Researcher: The target is the small subunit of assimilatory nitrite reductase [NAD(P)H] from Planctomycetota, possibly just one domain of it.

Target sequence: MAEFVTVAKVGDIPPGQGQAFNVSGRMAAVFHNADGTYQAIDDFCPHMGASLAGGYVEDGVVMCPWHAWGFQLCDGAWIDNPKVKVDCFDVRVEGDQIQVRVNAKEE

Starting minibinder: RKRRLKISKLSDEKLMEEYLEIMEKGEPVRPVEKLGPKMYAVVFKLEEGEYLIVITQRVGGEKFVYMEEVEAEDEEEVRKEIEEGFKELEKAAQ

A model of the two together, with the target as the first chain:
């Protein structure tokens, strides 16, 4: 199991926005939800490799900034075809630190 | 400047094929732009001075697509056409 890595401090990611971080060799897109929670997914859009961290977030869905493919932050599923998914990562807040843990990619 | 307005649901087989091809293989000239609730615009350059604007909107479980080829000198003129296309899409959705 990988360890949690501190990526940012609370306040570094404005509400409604995301930011990409390298966590243990994987790029994680970390989103600060409007309800104050955080969610993290693989930053790599499977279509053409765009960074998902820069996409618009609406109703728990991030829209890839190149072609507007939408992925659910809760499970990584592409809203137009849920069989296509990006990995979801663990995120927690410890004190004023936002921490992310990625799992090893199995392939 | 000529423009072509086409508004349809994704039930037209030819329109669906055109939409899927450009969205799969096309290279957008800029990041996706949000026009409103669940409404996004993607812009492709077809050739010098010609652009394809694709606007999608999701209402409930349905996706609506508007595609328009426009002649424009630059991306600022394309933004004006996006605003006009948005108004047409809103009227058609009423």
């Amino acid at each position: 199991m990988a360890e949690f890595v501190t990526v940012a401090k609370v306040g570094d990611i404005p509400p409604g926005q995301g930011q990409a971080f390298n966590v243990s060799g994987r790029m994680a897109a970390v989103f600060h939800n409007a309800d104050g929670t955080y969610q993290a997914i693989d930053d790599f859009c499977p279509h053409m490799g765009a960074s998902l961290a820069g996409g618009y977030v609406e109703d728990g869905v991030v829209m890839c900034p190149w072609h507007a493919w939408g992925f659910q932050l809760c499970d990584g599923a592409w809203i137009d075809n849920p069989k296509v998914k990006v990995d979801c990562f663990d995120v927690r807040v410890e004190g004023d630190q936002i921490q992310v843990r990625v799992n090893a990619k199995e392939e | 400047r000529k423009r072509r307005l086409k508004i349809s649901k994704l039930s037209d087989e030819k329109l669906m094929e055109e939409y899927l091809e450009i969205m799969e293989k096309g290279e957008p000239v800029r990041p996706v732009e949000k026009l409103g609730p669940k409404m996004y615009a993607v812009v492709f350059k077809l050739e010098e001075g010609e652009y394809l604007i694709v606007i999608t909107q999701r209402v409930g479980g349905e996706k609506f697509v508007y595609m328009e080829e426009v002649e424009a000198e630059d991306e600022e003129e394309v933004r004006k056409e996006i605003e006009e296309g948005f108004k047409e899409l809103e009227k058609a959705a009423q």

Modeller: Every structure and outcome here is a computed prediction, with no measurement behind it.

Researcher: What does Y40V/R58N do to the binder?

Modeller: Predicted affinity decreases sharply. The binder's strand residue Y40 lies against target Y56 and M63 and hydrogen-bonds to E58, while its R58 rests on target I79 and forms a salt bridge with D80. The shorter replacements probably cannot do these jobs, but the variant has no reliable pose to show this.

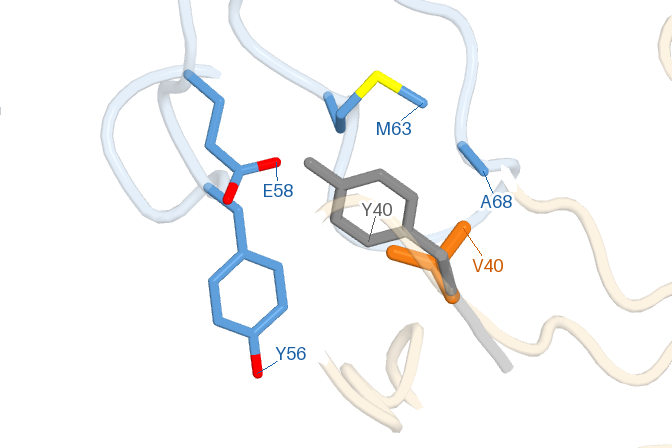
Binder substitution Y40V near target Y56, E58 and M63, with the old side chain gray, the new one orange and target residues blue. Only one of the repeated predictions is pictured each time, with dashes for its possible hydrogen bonds; the discussion ignores those that don't recur across predictions.

Researcher: And Y40E/F44L?

Modeller: It is predicted to bind worse than the start, again with an uncertain pose. Glutamate would bring a negative charge near target E58, and leucine removes the ring that meets target H67. Either could be responsible.

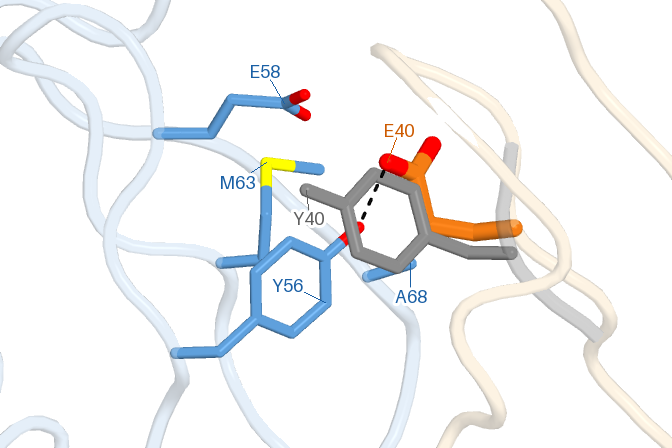
Binder substitution Y40E beside target Y56, E58 and M63.

Researcher: How does V32I/P37H compare?

Modeller: Predicted affinity is essentially unchanged, so the start stays. The binder's loop residue V32 makes a backbone hydrogen bond with target P65 and nestles against P65, W66, H67 and A68. Isoleucine preserves this and reaches target Y56 and M63, while binder H37 hydrogen-bonds to target E58. Losses elsewhere, at target H47 and H67, may offset these additions.

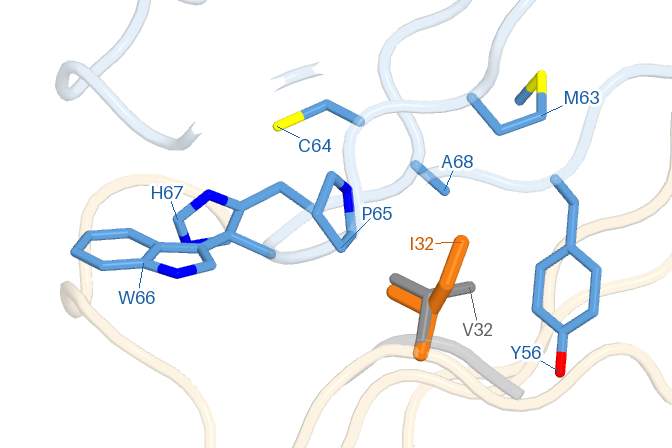
Binder substitution V32I among target Y56, M63 and P65 through A68.

Researcher: What about M23N/E24D, in the first helix?

Modeller: This variant is predicted to bind worse. Binder M23 leans on target H67, and asparagine adds hydrogen bonds with target H47, H67 and W69. At binder position 24, however, the backbone hydrogen bond to H47 goes. Polar groups must shed water to pair up, so the extra bonds may not repay the lost nonpolar side chain.

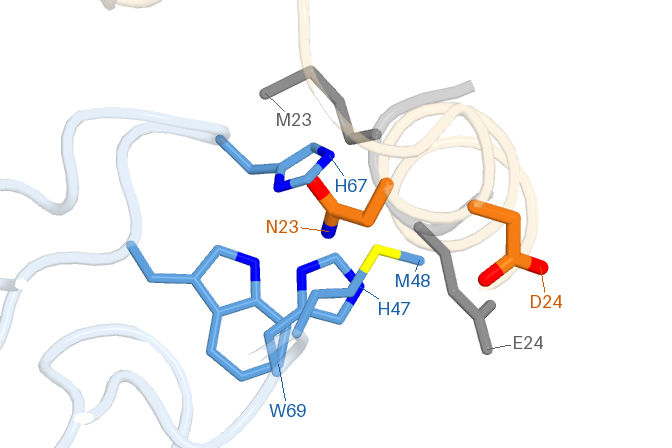
Binder substitutions M23N/E24D near target H47, M48, H67 and W69.

Researcher: What happens with G26P/V42M?

Modeller: Predicted affinity increases, making this the best design so far. On the binder's third strand, V42 only grazes the target, whereas methionine settles against target H67 and A68, plausibly filling spare room. Proline may stiffen the binder's loop, where the backbone hydrogen bond to H67 passes from G26 to K25. The credit cannot be divided between them.

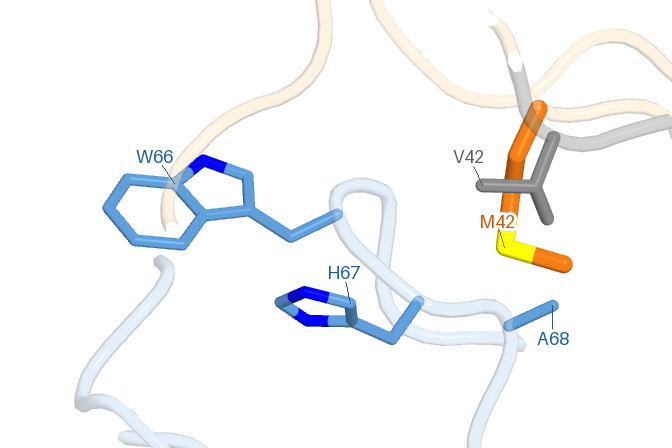
Binder substitution V42M beside target W66, H67 and A68.

Researcher: With those two carried forward, what does E33A/Y40R do?

Modeller: The binder is predicted to bind much worse, and no pose is dependable. Its E33 hardly reaches target Y56, so I suspect the loss of Y40. Arginine could in principle pair with target E58, but like valine and glutamate it lacks an aromatic ring to lay against Y56 and M63.

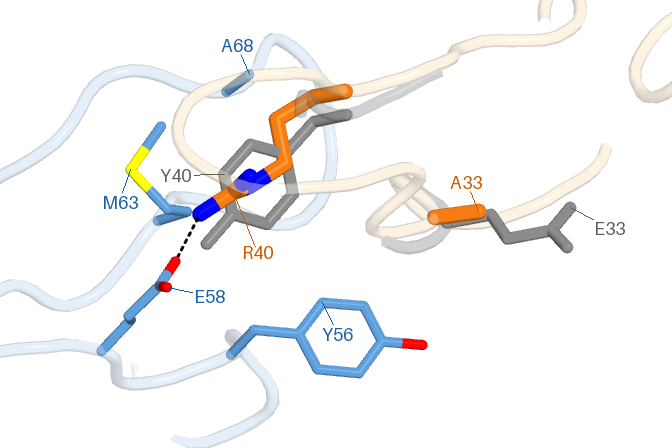
Binder substitutions E33A/Y40R near target Y56, E58 and M63.

Researcher: And I22A/Q57K?

Modeller: Predicted affinity increases, and both substitutions join the best design so far. Binder positions 22, in the first helix, and 57, on a strand, make no lasting contact with the target before or after, so the contacts do not explain the gain.

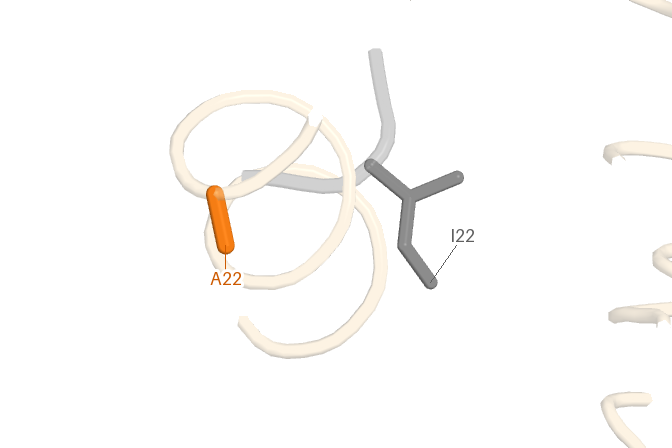
Binder substitution I22A, with the old binder laid onto the new pose and no target residue close enough to draw.

Researcher: How does P26G/V32A fare?

Modeller: Predicted affinity decreases steeply. In the best design so far, binder P26 now touches target M48 and hydrogen-bonds through its backbone to H67; glycine does neither. Binder A32 holds on to target P65 but loses W66, H67 and A68, and the pose moves. Alanine is probably too small here, though a looser loop may contribute.

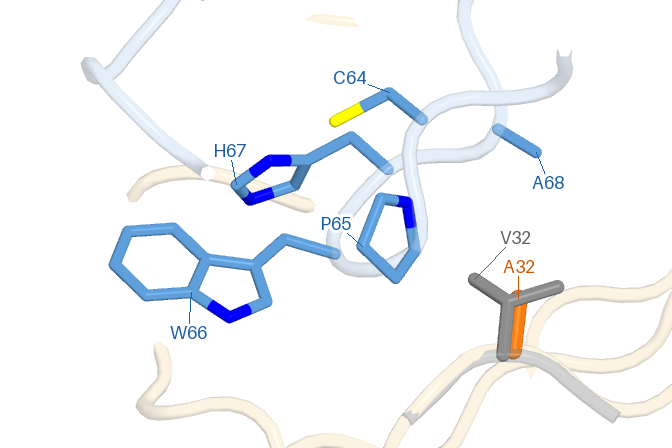
Binder substitution V32A facing target P65, W66, H67 and A68.

Researcher: What comes of L20E/M42Y?

Modeller: This one is predicted to bind far worse. The binder's helix residue L20 covers target M48 and H67, and glutamate gives up both. Binder Y42 keeps methionine's contacts, adding target W66 and a hydrogen bond to the A68 backbone. Yet binder V32 loses its backbone bond to target P65 and its hold on W66 and H67, suggesting that the bulky ring crowds it out.

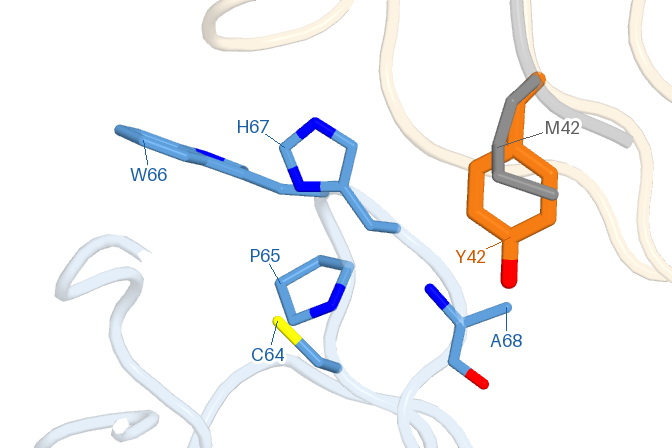
Binder substitution M42Y against target P65, W66, H67 and A68.

Researcher: And E27K/M42L?

Modeller: Predicted affinity decreases. Binder loop position 27 touches target W66 as either glutamate or lysine, though its charge reverses. Binder L42 retains target H67 but loses A68, perhaps because a branched chain cannot extend as methionine does.

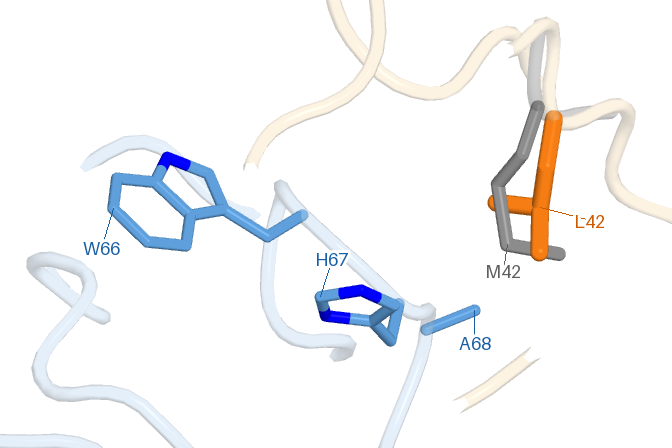
Binder substitution M42L near target W66, H67 and A68.

Researcher: What is the effect of M16K/F86A?

Modeller: The variant is predicted to bind better and becomes the best design so far. Binder M16, in the first helix, touches target H67, while lysine has no persistent contact. Position 86, in the binder's second helix, has none either way. That M16 contact seems dispensable, but the contacts leave the improvement unexplained.

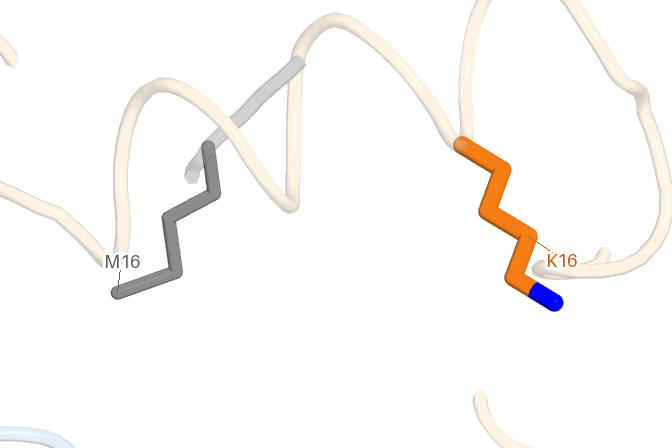
Binder substitution M16K, with the old binder overlaid on the new pose and no target residue near enough to show.

Researcher: Building on that, what about E27R/K38Q?

Modeller: There is a large decrease in predicted affinity. The binder's loop residue K38 forms a salt bridge with target D59. Glutamine keeps the backbone hydrogen bond to target E58 but offers D59 only a neutral hydrogen bond. Binder R27 still touches target W66. The lost charge pair is a likely cause, although both variants with a positive residue at 27 do poorly.

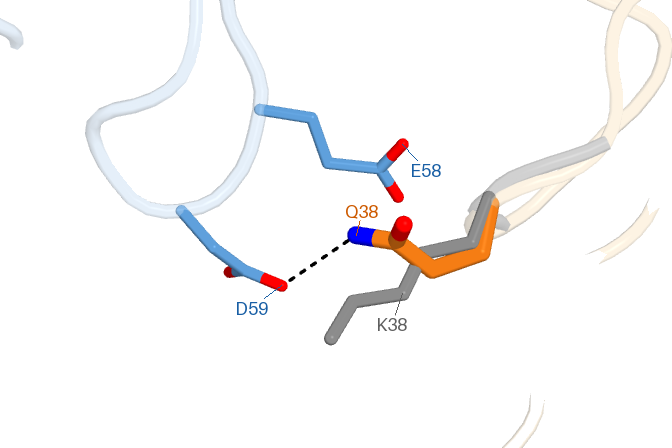
Binder substitution K38Q beside target E58 and D59.

Researcher: How about M42A/F44M?

Modeller: It is predicted to bind much worse. Binder A42 loses target A68 and merely brushes W66 and H67. Binder M44 still meets H67, but without a ring to set against the histidine. Both changes probably leave this patch less well filled.

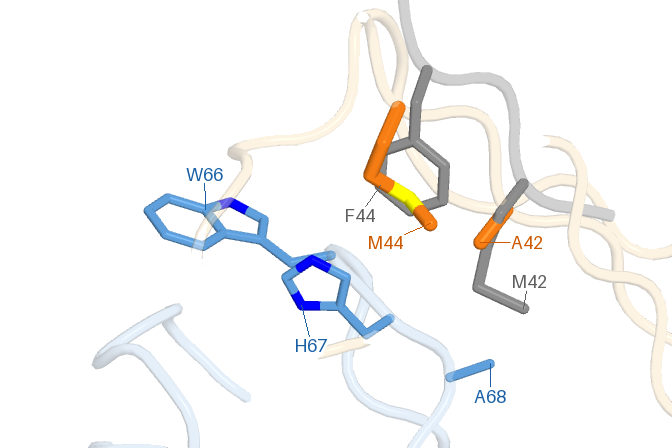
Binder substitutions M42A/F44M facing target W66, H67 and A68.

Researcher: What does P31D/K38M give?

Modeller: Predicted affinity decreases. In the binder's loop, D31 makes closer contact with target P65 than proline does. Binder M38 keeps the backbone bond to target E58 but cannot form the salt bridge with D59. As with glutamine, this suggests that the charge matters.

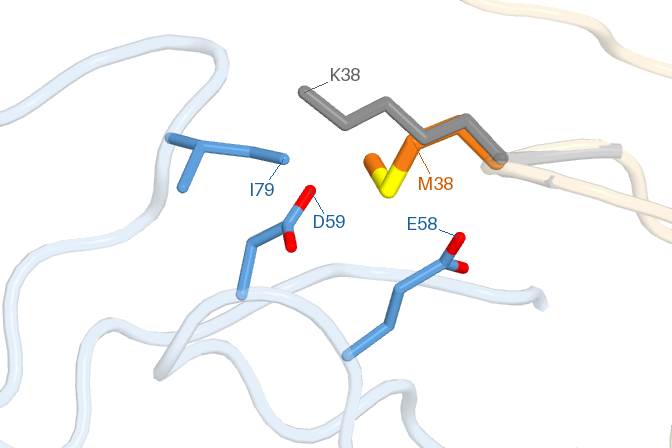
Binder substitution K38M near target E58, D59 and I79.

Researcher: And K34N/K63H?

Modeller: The pair is predicted to bind far worse. On the binder's strands, K34 forms a salt bridge with target E58, and K63 with target D80. Asparagine retains only the contact with target Y56, and histidine scarcely reaches D80. Losing two charge pairs plausibly accounts for the drop.

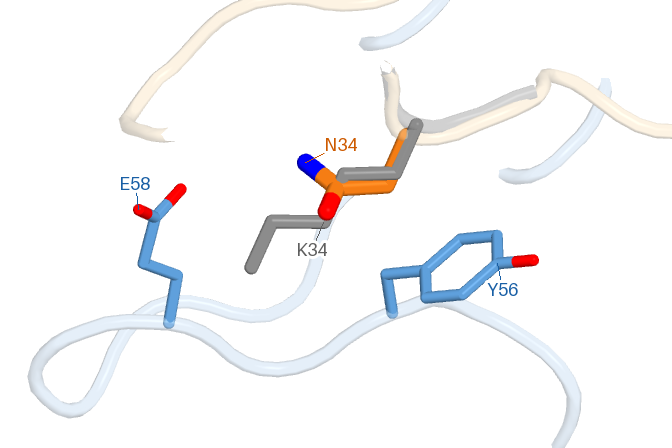
Binder substitution K34N beside target Y56 and E58.

Researcher: What happens with V32R/F44L?

Modeller: Predicted affinity decreases greatly, and the binder's placement becomes uncertain. A long, charged arginine probably fits badly against target P65 through A68, where valine and isoleucine sit comfortably. Leucine also removes the binder's ring beside target H67, so the blame may be shared.

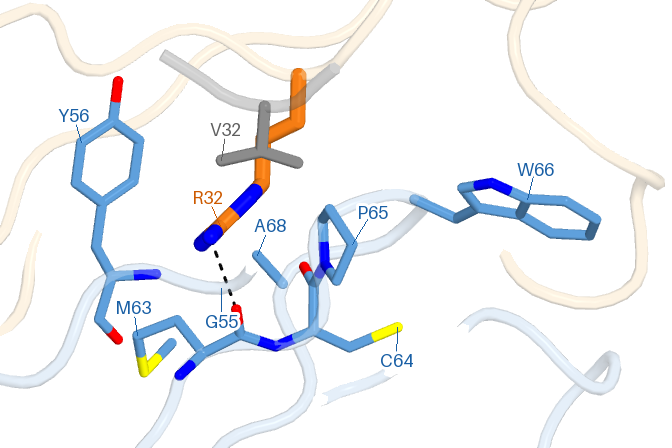
Binder substitution V32R near target Y56, M63, P65, W66 and A68.

Researcher: Which design is best overall?

Modeller: The one carrying M16K/I22A/G26P/V42M/Q57K/F86A. It is predicted to bind far better than the start, with a confidently modelled interface.

Its sequence: RKRRLKISKLSDEKLKEEYLEAMEKPEPVRPVEKLGPKMYAMVFKLEEGEYLIVITKRVGGEKFVYMEEVEAEDEEEVRKEIEEGAKELEKAAQ

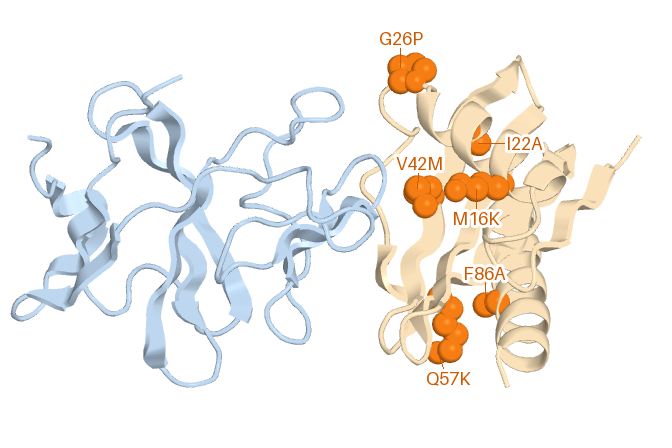
The final complex, with the target pale blue, the binder pale orange and side chains that differ from the start as orange spheres.

Researcher: So what does this target want from a binder?

Modeller: Since the substitutions come in pairs, individual preferences are inferences. Around target P65 through A68, the predictions favor nonpolar side chains of fitting size: valine or isoleucine at binder position 32, methionine at 42 and phenylalanine at 44. Binder M23 and the loop containing P26 and E27 complete the grip on target H47, W66 and H67.

They also favor tyrosine at binder position 40, against target Y56, M63 and E58, and positive charges facing the target's acids: binder K34 for E58, K38 for D59, and R58 and K63 for D80.

They disfavor neutralizing those charges, replacing binder Y40, putting alanine or arginine at 32, or making 42 tiny or bulky. Charge at binder position 20 and positive charge at 27 are also suspect. Extra hydrogen bonds alone do not ensure better predicted binding, particularly when existing contacts are displaced.